Shaping a minibinder for a Chitinophagaceae protein

A phenylalanine on one of the target's helices sits among leucines, a methionine and other aromatic rings, in an oily patch edged with charged side chains. The target is a putative nucleic acid-binding protein from Chitinophagaceae, and the binder is an 82-residue helical miniprotein. All structures and effects described here come from computation, not from experiment.

Target sequence: MKVFLDINIVLDFLLKRPSFDDEAMDIFKLLYKKEIDGYLSAVSYTQIGYYLQKYVGKPAAKEILRDLNKLFTTVTVDNRVLEEALDSAIKDFDDAVQYASALSVSNLYCIITRDKKDFKSSQIIIQSPKEFINAFNH

Starting binder: MKKIKFDKEFLKNNKKEYKKFLKELDENVPEAKTEEELADLMIRAFIGLLRLIAKNDDEDEIEYFFKKLKKIIDKIEKKLKK

Computed backbone of the complex, before any changes:
């Protein structure tokens, strides 16, 4: 089962936003156990790395990014993905790039996000962490 | 509150270091008095999660540490909600 993670599932922790979801922890456990195949845009990696190095410094951030690279499959962002994002009805450009990246993943089950309104007219199933875990467990 | 270092030796090849990390994290929760301090502990817990799930160690051992980390995160979240 292939799932694409909205970067905000990770960034909310790193930006000190007081929002936590037990189901997000369970998603990370499923990723570790290889019960789901997790996908991230290449842009998400650079943004995560930017905030990590501010908190832990460059050497530690680099090691954590290697850890993430073992966990996720990175989706490339080429000219076609960018043009699709630029033409998108999605207001936030970073979200538009993520959505366009997700469209390039064959047989993608869903995008997991806490902010479903940003993906309103999606061709792909959009689920919150809670919705995904509830469906996965029944 | 003590500063937890996340250098390249952190979590590498050593569950002893992860046990130490969890102990220090848990001990800092009652010491945190502000939302900023609690958010800082949540960031540290999340970084610990990323390092845990990237390990190639025994699945039962990782499950044990995951459950302990989740309990600490629940404590932090409860204090944040007041």

That phenylalanine is the target's Phe13, and the binder faces the site mainly with its third and fourth helices. Each design is made from, and compared with, the reference: the best design so far, initially the starting binder.

Do A39Q, L50D and R51E, all in helix 3, make this a better binder? No, a worse one is predicted, with no reliable pose. In the reference, binder Leu50 rests on target Leu68 and binder Arg51 pairs with target Asp67, while position 39 makes no steady contact. Putting acids against a leucine and another acid plausibly costs both interactions.

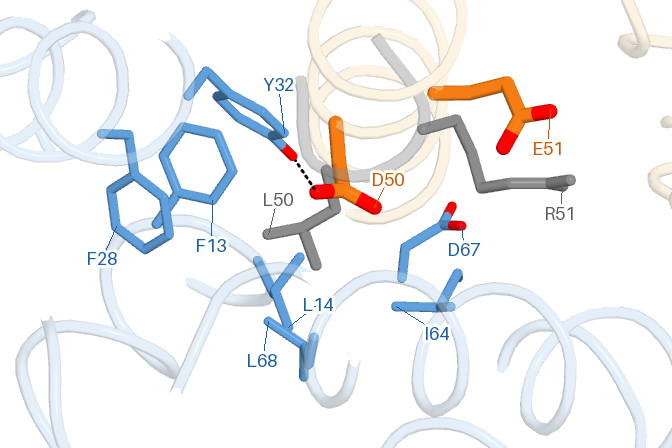
L50D and R51E near target Leu68 and Asp67, with old side chains gray, new ones orange and target residues blue. Here and below, any dashes link polar atoms that lie close in one sampled model; some don't hold up in repeat predictions, and the text doesn't count them.

Does a design with D7I, F46L and I53N hold onto the target as well as before? No, it is expected to hold less well, and its placement is uncertain. Binder Asp7 lies in a loop without steady contact, but in helix 3, Phe46 meets target Val10, Phe13 and Phe28, and Ile53 meets target Phe28, Tyr32 and Leu71. Polar asparagine may suit those last neighbors poorly, though no edit is isolated.

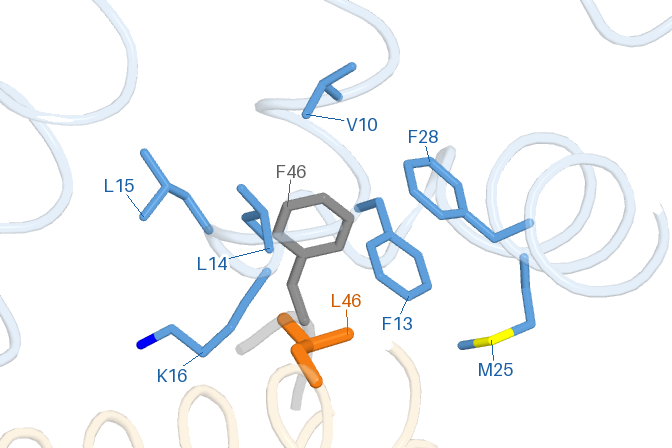
F46L beside target Val10, Phe13 and Phe28.

Suppose F6I and F66I are introduced. What happens to binding? It is predicted to weaken, and no trustworthy pose emerges. The binder gives up a loop ring that touches target Val56 and a helix 4 ring lying on target Met25 and Lys29. Isoleucine has less reach, but either edit, or the pair, could be responsible.

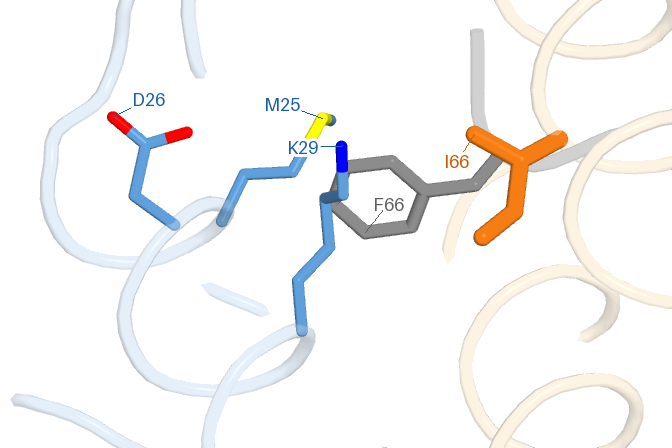
F66I with target Met25, Asp26 and Lys29.

Is the K55E design likely to gain or lose affinity? It is predicted to lose some, with its pose left in doubt. Binder Lys55, in helix 3, only grazes target Tyr32, so the contacts do not explain why reversing its charge matters.

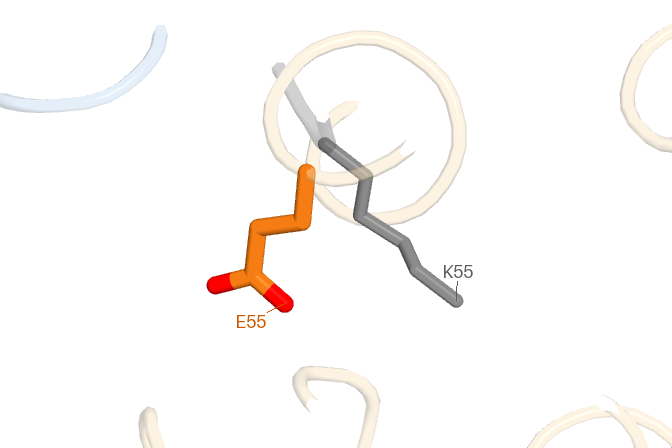
K55E, with no target residue near enough to draw.

What happens when the binder carries I53R? Predicted binding deteriorates, and the binder cannot be placed with confidence. This single edit puts a charge where isoleucine nestles among target Phe28, Tyr32 and Leu71. Together with the asparagine design, it suggests that position 53 needs a nonpolar side chain.

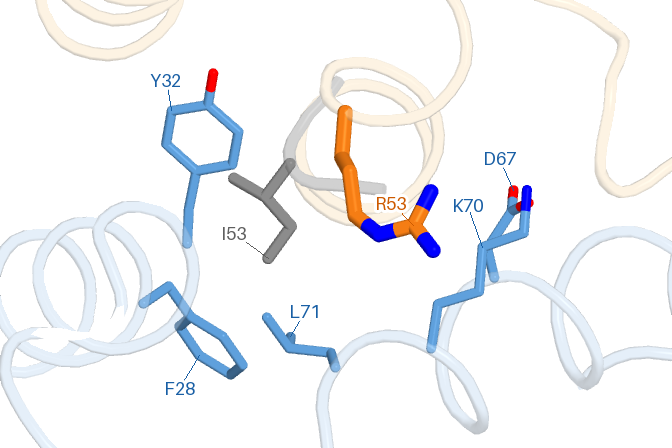
I53R laid onto the earlier pose, near target Phe28, Tyr32 and Leu71.

Does R44H make a better binder? Yes, in the prediction it does. Binder Arg44, in helix 3, leans on target Tyr55, whereas histidine makes no steady contact. Elsewhere, binder Glu36 and Asp40 gain salt bridges to target Lys16 and binder Leu69 reaches target Met25, although binder Ile47 leaves target Ile64. The benefit seems indirect, and this design becomes the reference.

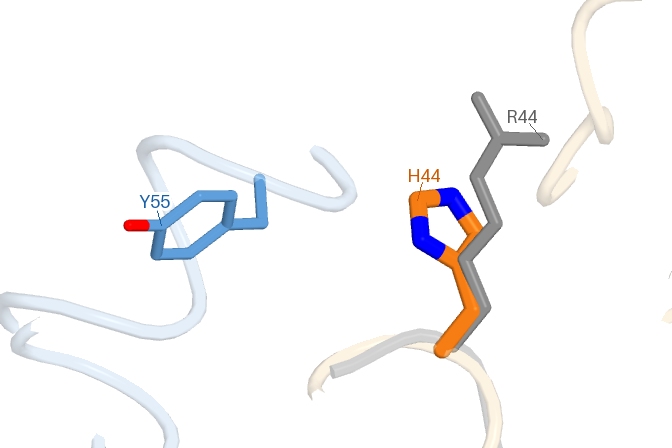
R44H beside target Tyr55.

With E59K, E63I and I73T, does the binder hold on as well as before? No, its predicted grip is far weaker and its pose unreliable. The binder's loop residue Glu59 only brushes target Tyr32, but in helix 4, Glu63 pairs with target Lys29 and Ile73 covers target Phe20 and Met25. Removing two acids near target lysines and shrinking an oily contact may both contribute.

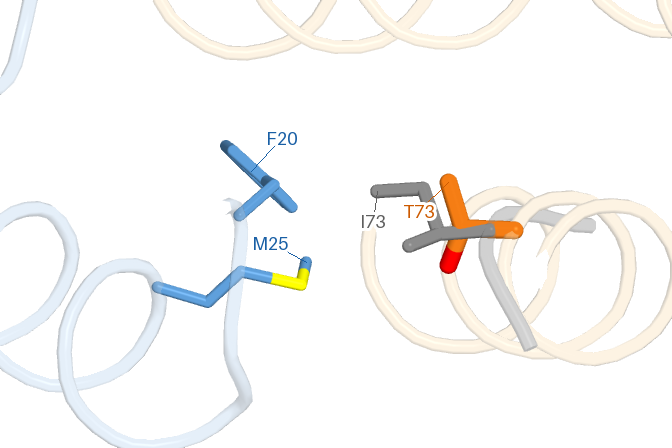
I73T laid onto the earlier pose, beside target Phe20 and Met25.

Suppose F46S and I53M go into helix 3. How does binding respond? It is predicted to improve greatly. Binder Phe46 touches target Val10, Phe13, Phe20 and Phe28; serine instead hydrogen-bonds to the backbone of target Phe13 and sits against that residue and Leu14. Binder Met53 keeps target Tyr32 and Leu71 and trades Phe28 for Phe13.

The pose shifts, dropping the salt bridges to target Lys16 and bringing binder Ile43, Ile47 and Leu50 onto target Leu15, Ile64 and Asp67, respectively. A small polar residue and a flexible oily one may let the helix settle better, though their shares cannot be separated. Both edits enter the reference.

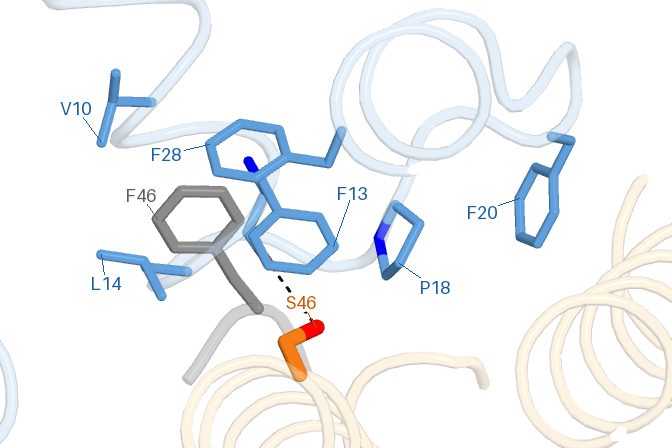
F46S near target Phe13, Leu14 and Phe28.

Is a design with L11F, F66E and K67S likely to gain or lose affinity? A loss is predicted. In helix 1, binder Phe11 extends leucine's contact with target Ala60 to Glu63 and Ile64. Binder Glu66 forms a salt bridge with target Lys29 but gives up the ring's contacts with target Met25 and Phe28, while position 67 stays out of contact. Binder Arg51 also loses its pairing with target Glu63. The new contacts apparently do not repay these losses.

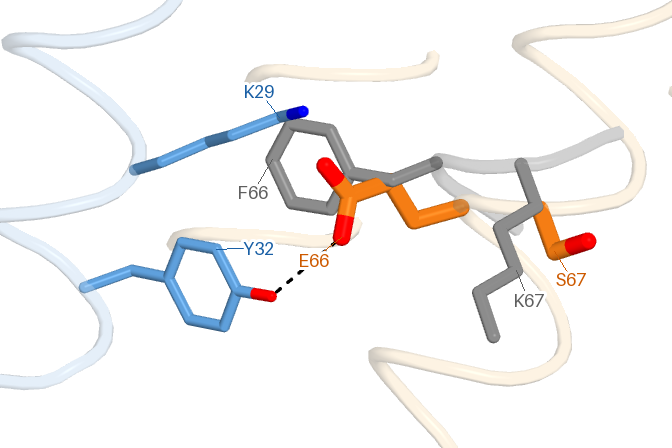
F66E and K67S near target Lys29 and Tyr32, with the old binder laid onto the new pose.

What happens with A54V and I73V? Computed binding deteriorates sharply. Binder Ala54, in helix 3, sits against target Asp67; valine also reaches target Lys70, and the pose shifts. Binder Val73 keeps target Phe20 but loses Met25. Crowding at one position and a gap at the other are both plausible causes.

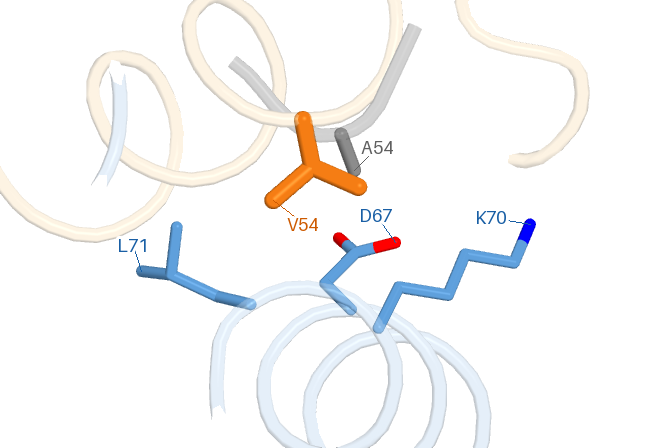
A54V against target Asp67, Lys70 and Leu71.

Do S46A, E59M and I62F make a better binder? No, the model points to a worse one. Binder Ala46 still touches target Leu14 but has no hydroxyl to bond with the backbone of target Phe13. Binder Met59 and Phe62 keep target Tyr32 and add Lys33 and Lys29, respectively, while binder Glu63 loses its salt bridge to target Lys33. The missing polar interactions may outweigh the extra packing.

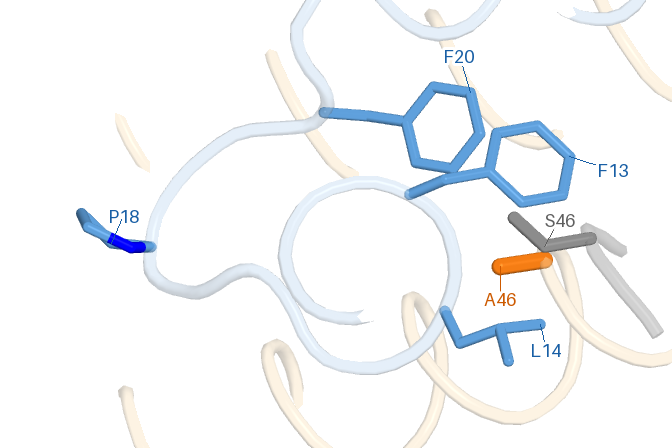
S46A beside target Phe13 and Leu14.

Does the E35D design hold on as well as before? No, it is predicted to hold far less well. Binder Glu35, early in helix 3, scarcely reaches target Phe20, and the shorter aspartate has no steady contact. Several distant contacts rearrange, but nothing local accounts for so large an effect. Aspartate's lower preference for helices is one possibility.

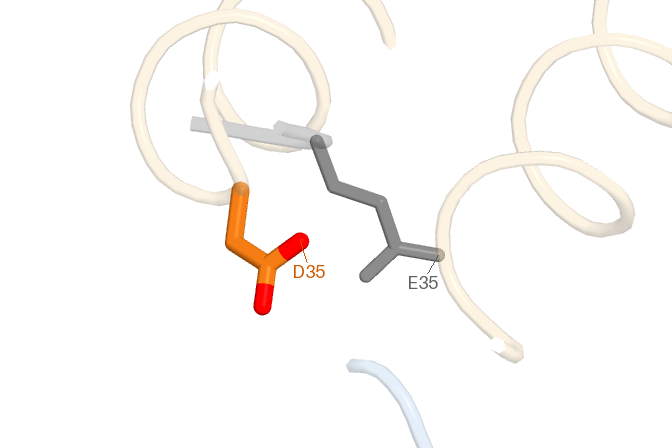
E35D, with the old binder laid onto the new pose and no target residue in range.

Suppose M42D and E77L are introduced. What becomes of binding? It is expected to weaken greatly. Binder Met42, in helix 3, lies on target Arg17 and Pro18; aspartate forms a salt bridge with the arginine but leaves the proline. In helix 4, binder position 77 swaps a glancing contact with target Phe20 for one with Arg17. An attractive charge pair does not guarantee a better design.

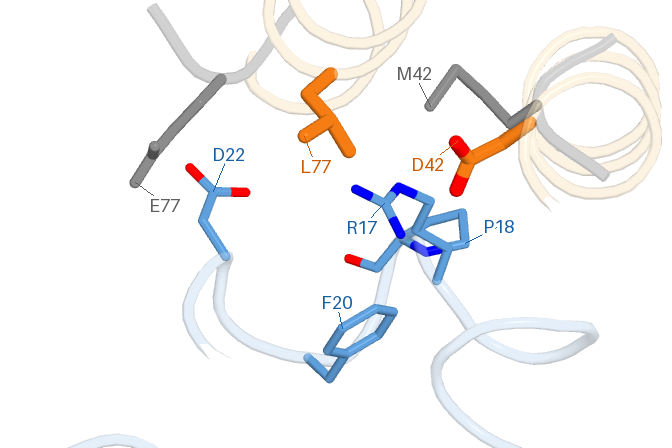
M42D and E77L around target Arg17, Pro18 and Phe20.

Is affinity likely to rise or fall with N56M, E77I and K81I? A steep fall is predicted. The binder's loop residue Asn56 hydrogen-bonds to target Tyr32, which methionine merely skims. The two isoleucines lose even the faint contacts their predecessors make with target Phe20. The design seems to trade a hydrogen bond for oily surface with little to cover.

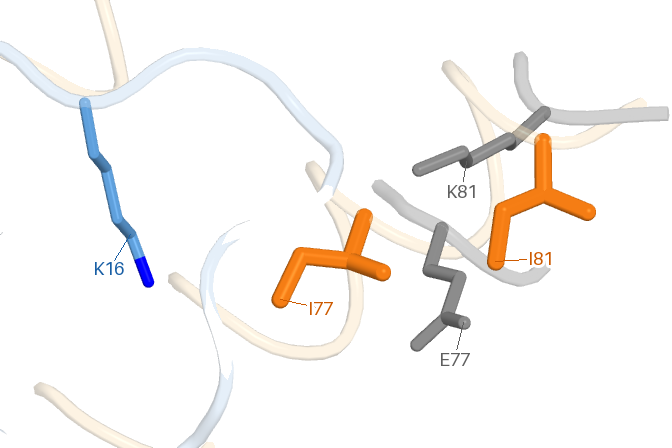
E77I and K81I with target Lys16, the old binder laid onto the new pose.

What happens when the binder carries I62S? Predicted binding deteriorates badly. Binder Ile62, in helix 4, packs against the ring of target Tyr32, and serine hardly reaches it. Since the edit comes alone, it is good evidence that this position benefits from a substantial nonpolar side chain.

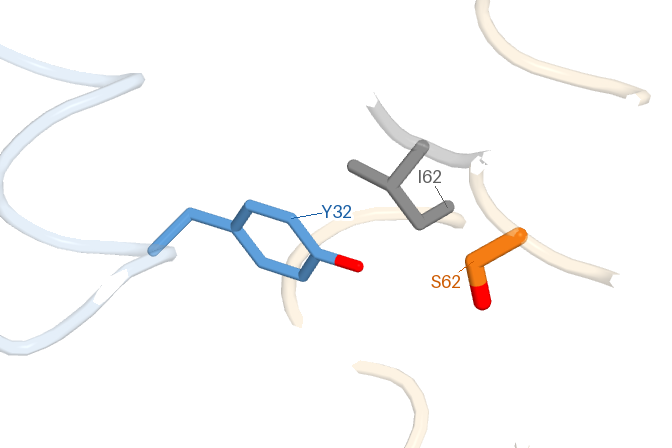
I62S beside target Tyr32.

Do L11Y, I43H and K81E make a better binder? No, a worse one is expected. Binder Tyr11 leaves target Ala60 and only grazes Asp67. Binder His43, in helix 3, keeps isoleucine's contacts with target Leu15 and Tyr55 and adds a hydrogen bond to Arg17, while binder Glu81 has no steady partner. Binder Lys70 also loses a salt bridge to target Asp26. Histidine may suit its oily neighbors less well, but the blame cannot be assigned.

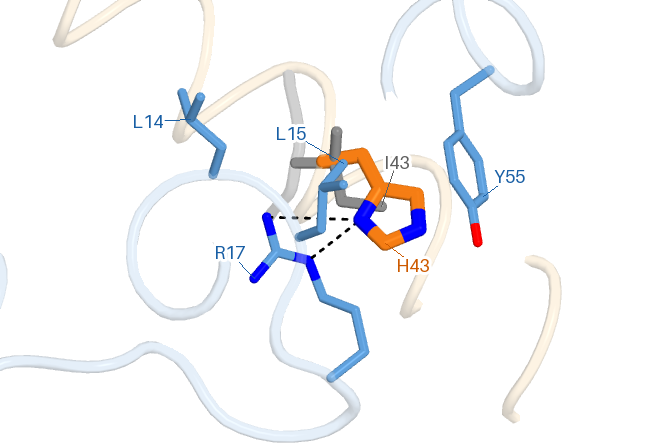
I43H among target Leu15, Arg17 and Tyr55.

With M42N, L49I and F66I, does the binder hold on as well as before? Yes, and it is predicted to hold even better. Binder Asn42 replaces methionine's packing on target Arg17 and Pro18 with a hydrogen bond to the Pro18 backbone and contact with Phe20. In helix 3, binder Ile49 meets target Phe13 and Met25, where the reference's leucine has no steady contact. Binder Ile66 only skims target Met25 and Tyr32, giving up the ring's fuller packing.

The backbone bond is a plausible source of the gain, but no edit is isolated. Leu49 makes the same contacts as Ile49 in several weaker designs, and F66I has already appeared in a losing pair. All three edits pass into the reference.

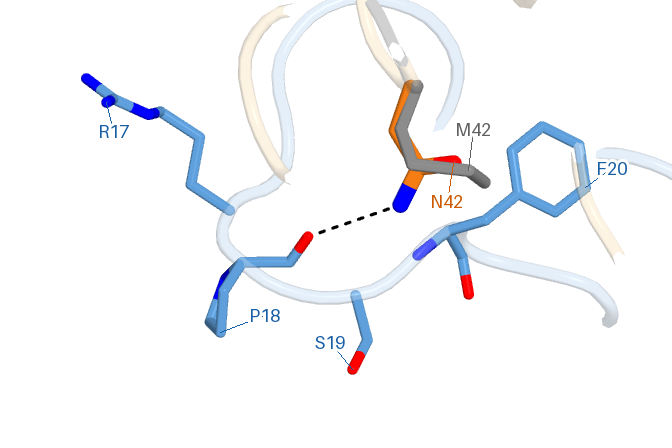
M42N beside target Arg17, Pro18, Ser19 and Phe20.

Suppose D40A, A54L and K55F are introduced into helix 3. What happens to binding? It is predicted to weaken severely. Binder Ala40 touches target Tyr55 in place of aspartate's salt bridge to Arg17. Binder Leu54 spreads from target Asp67 to Lys70 and Leu71, and binder Phe55 also meets target Lys70. The pose shifts, pulling binder Ala39 off target Arg17 and Pro18. As with valine, added bulk at position 54 may displace the helix.

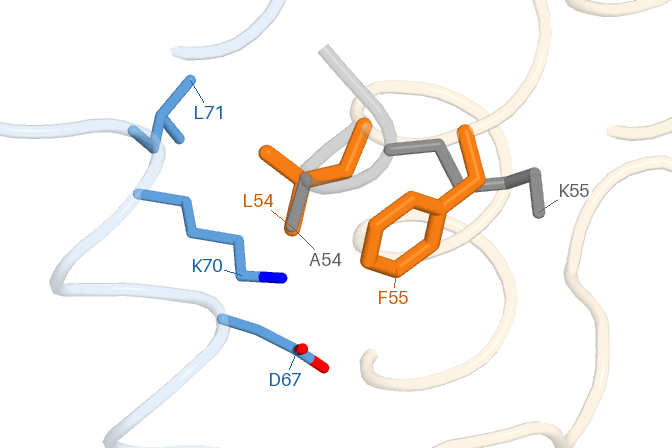
A54L and K55F near target Asp67, Lys70 and Leu71.

Is the design with E24L and K75R likely to gain or lose affinity? It is predicted to lose a great deal. Neither binder position, in helices 2 and 4, makes steady target contact before or after. Binder Asn42 loses its bond to the target Pro18 backbone and binder Ala39 leaves the same loop, but the contacts do not show why these remote edits have that effect.

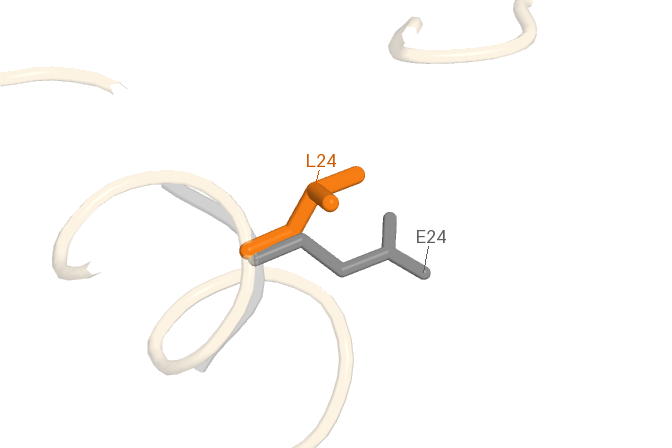
E24L, with no target residue close enough to show.

The best design overall carries R44H, F46S, I53M, M42N, L49I and F66I. It is predicted to bind far better than the starting binder, and its modelled interface is a confident one.

Final binder: MKKIKFDKEFLKNNKKEYKKFLKELDENVPEAKTEEELADLNIHASIGILRLMAKNDDEDEIEYFIKKLKKIIDKIEKKLKK

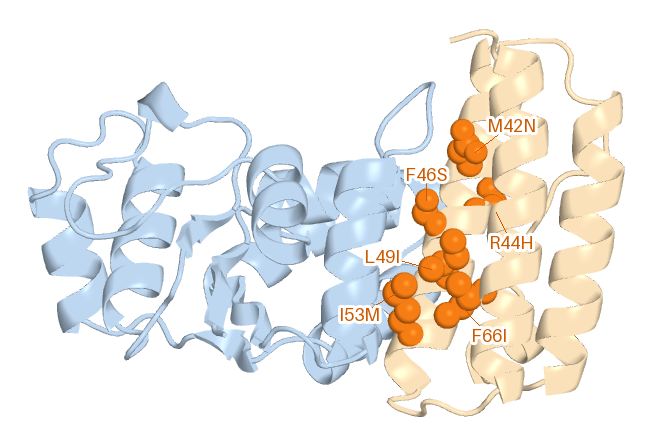
The final complex, with the target pale blue, the binder pale orange and side chains that differ from the start as orange spheres.

The predictions favor a binder whose third helix covers the target's oily patch with aliphatic side chains. Binder Ile43 meets target Leu15 and Tyr55, Ile47 meets Ile64, Ile49 meets Phe13 and Met25, and Leu50 meets Leu14, Phe28 and Leu68. Binder Met53 lies across target Met25, Phe28, Lys29 and Tyr32. From helix 4, binder Ile62 on target Tyr32 and Ile73 on target Phe20 extend the cover.

They also favor small, neutral polar residues where the target offers backbone partners: binder Ser46 at target Phe13 and binder Asn42 at target Pro18. Around the rim, the favored design pairs binder Asp40, Arg51 and Lys70 with target Arg17, Asp67 and Asp22, respectively, and its Glu77 hydrogen-bonds to target Ser19 and the Phe20 backbone.

The predictions argue most directly against charge at binder position 53, a small polar residue at 62, and the edits K55E and E35D. More tentatively, since those edits come in groups, they discourage acids at 50 and 51, anything larger than alanine at 54, shrinking Ile73, and adding oily side chains that have nothing to rest on.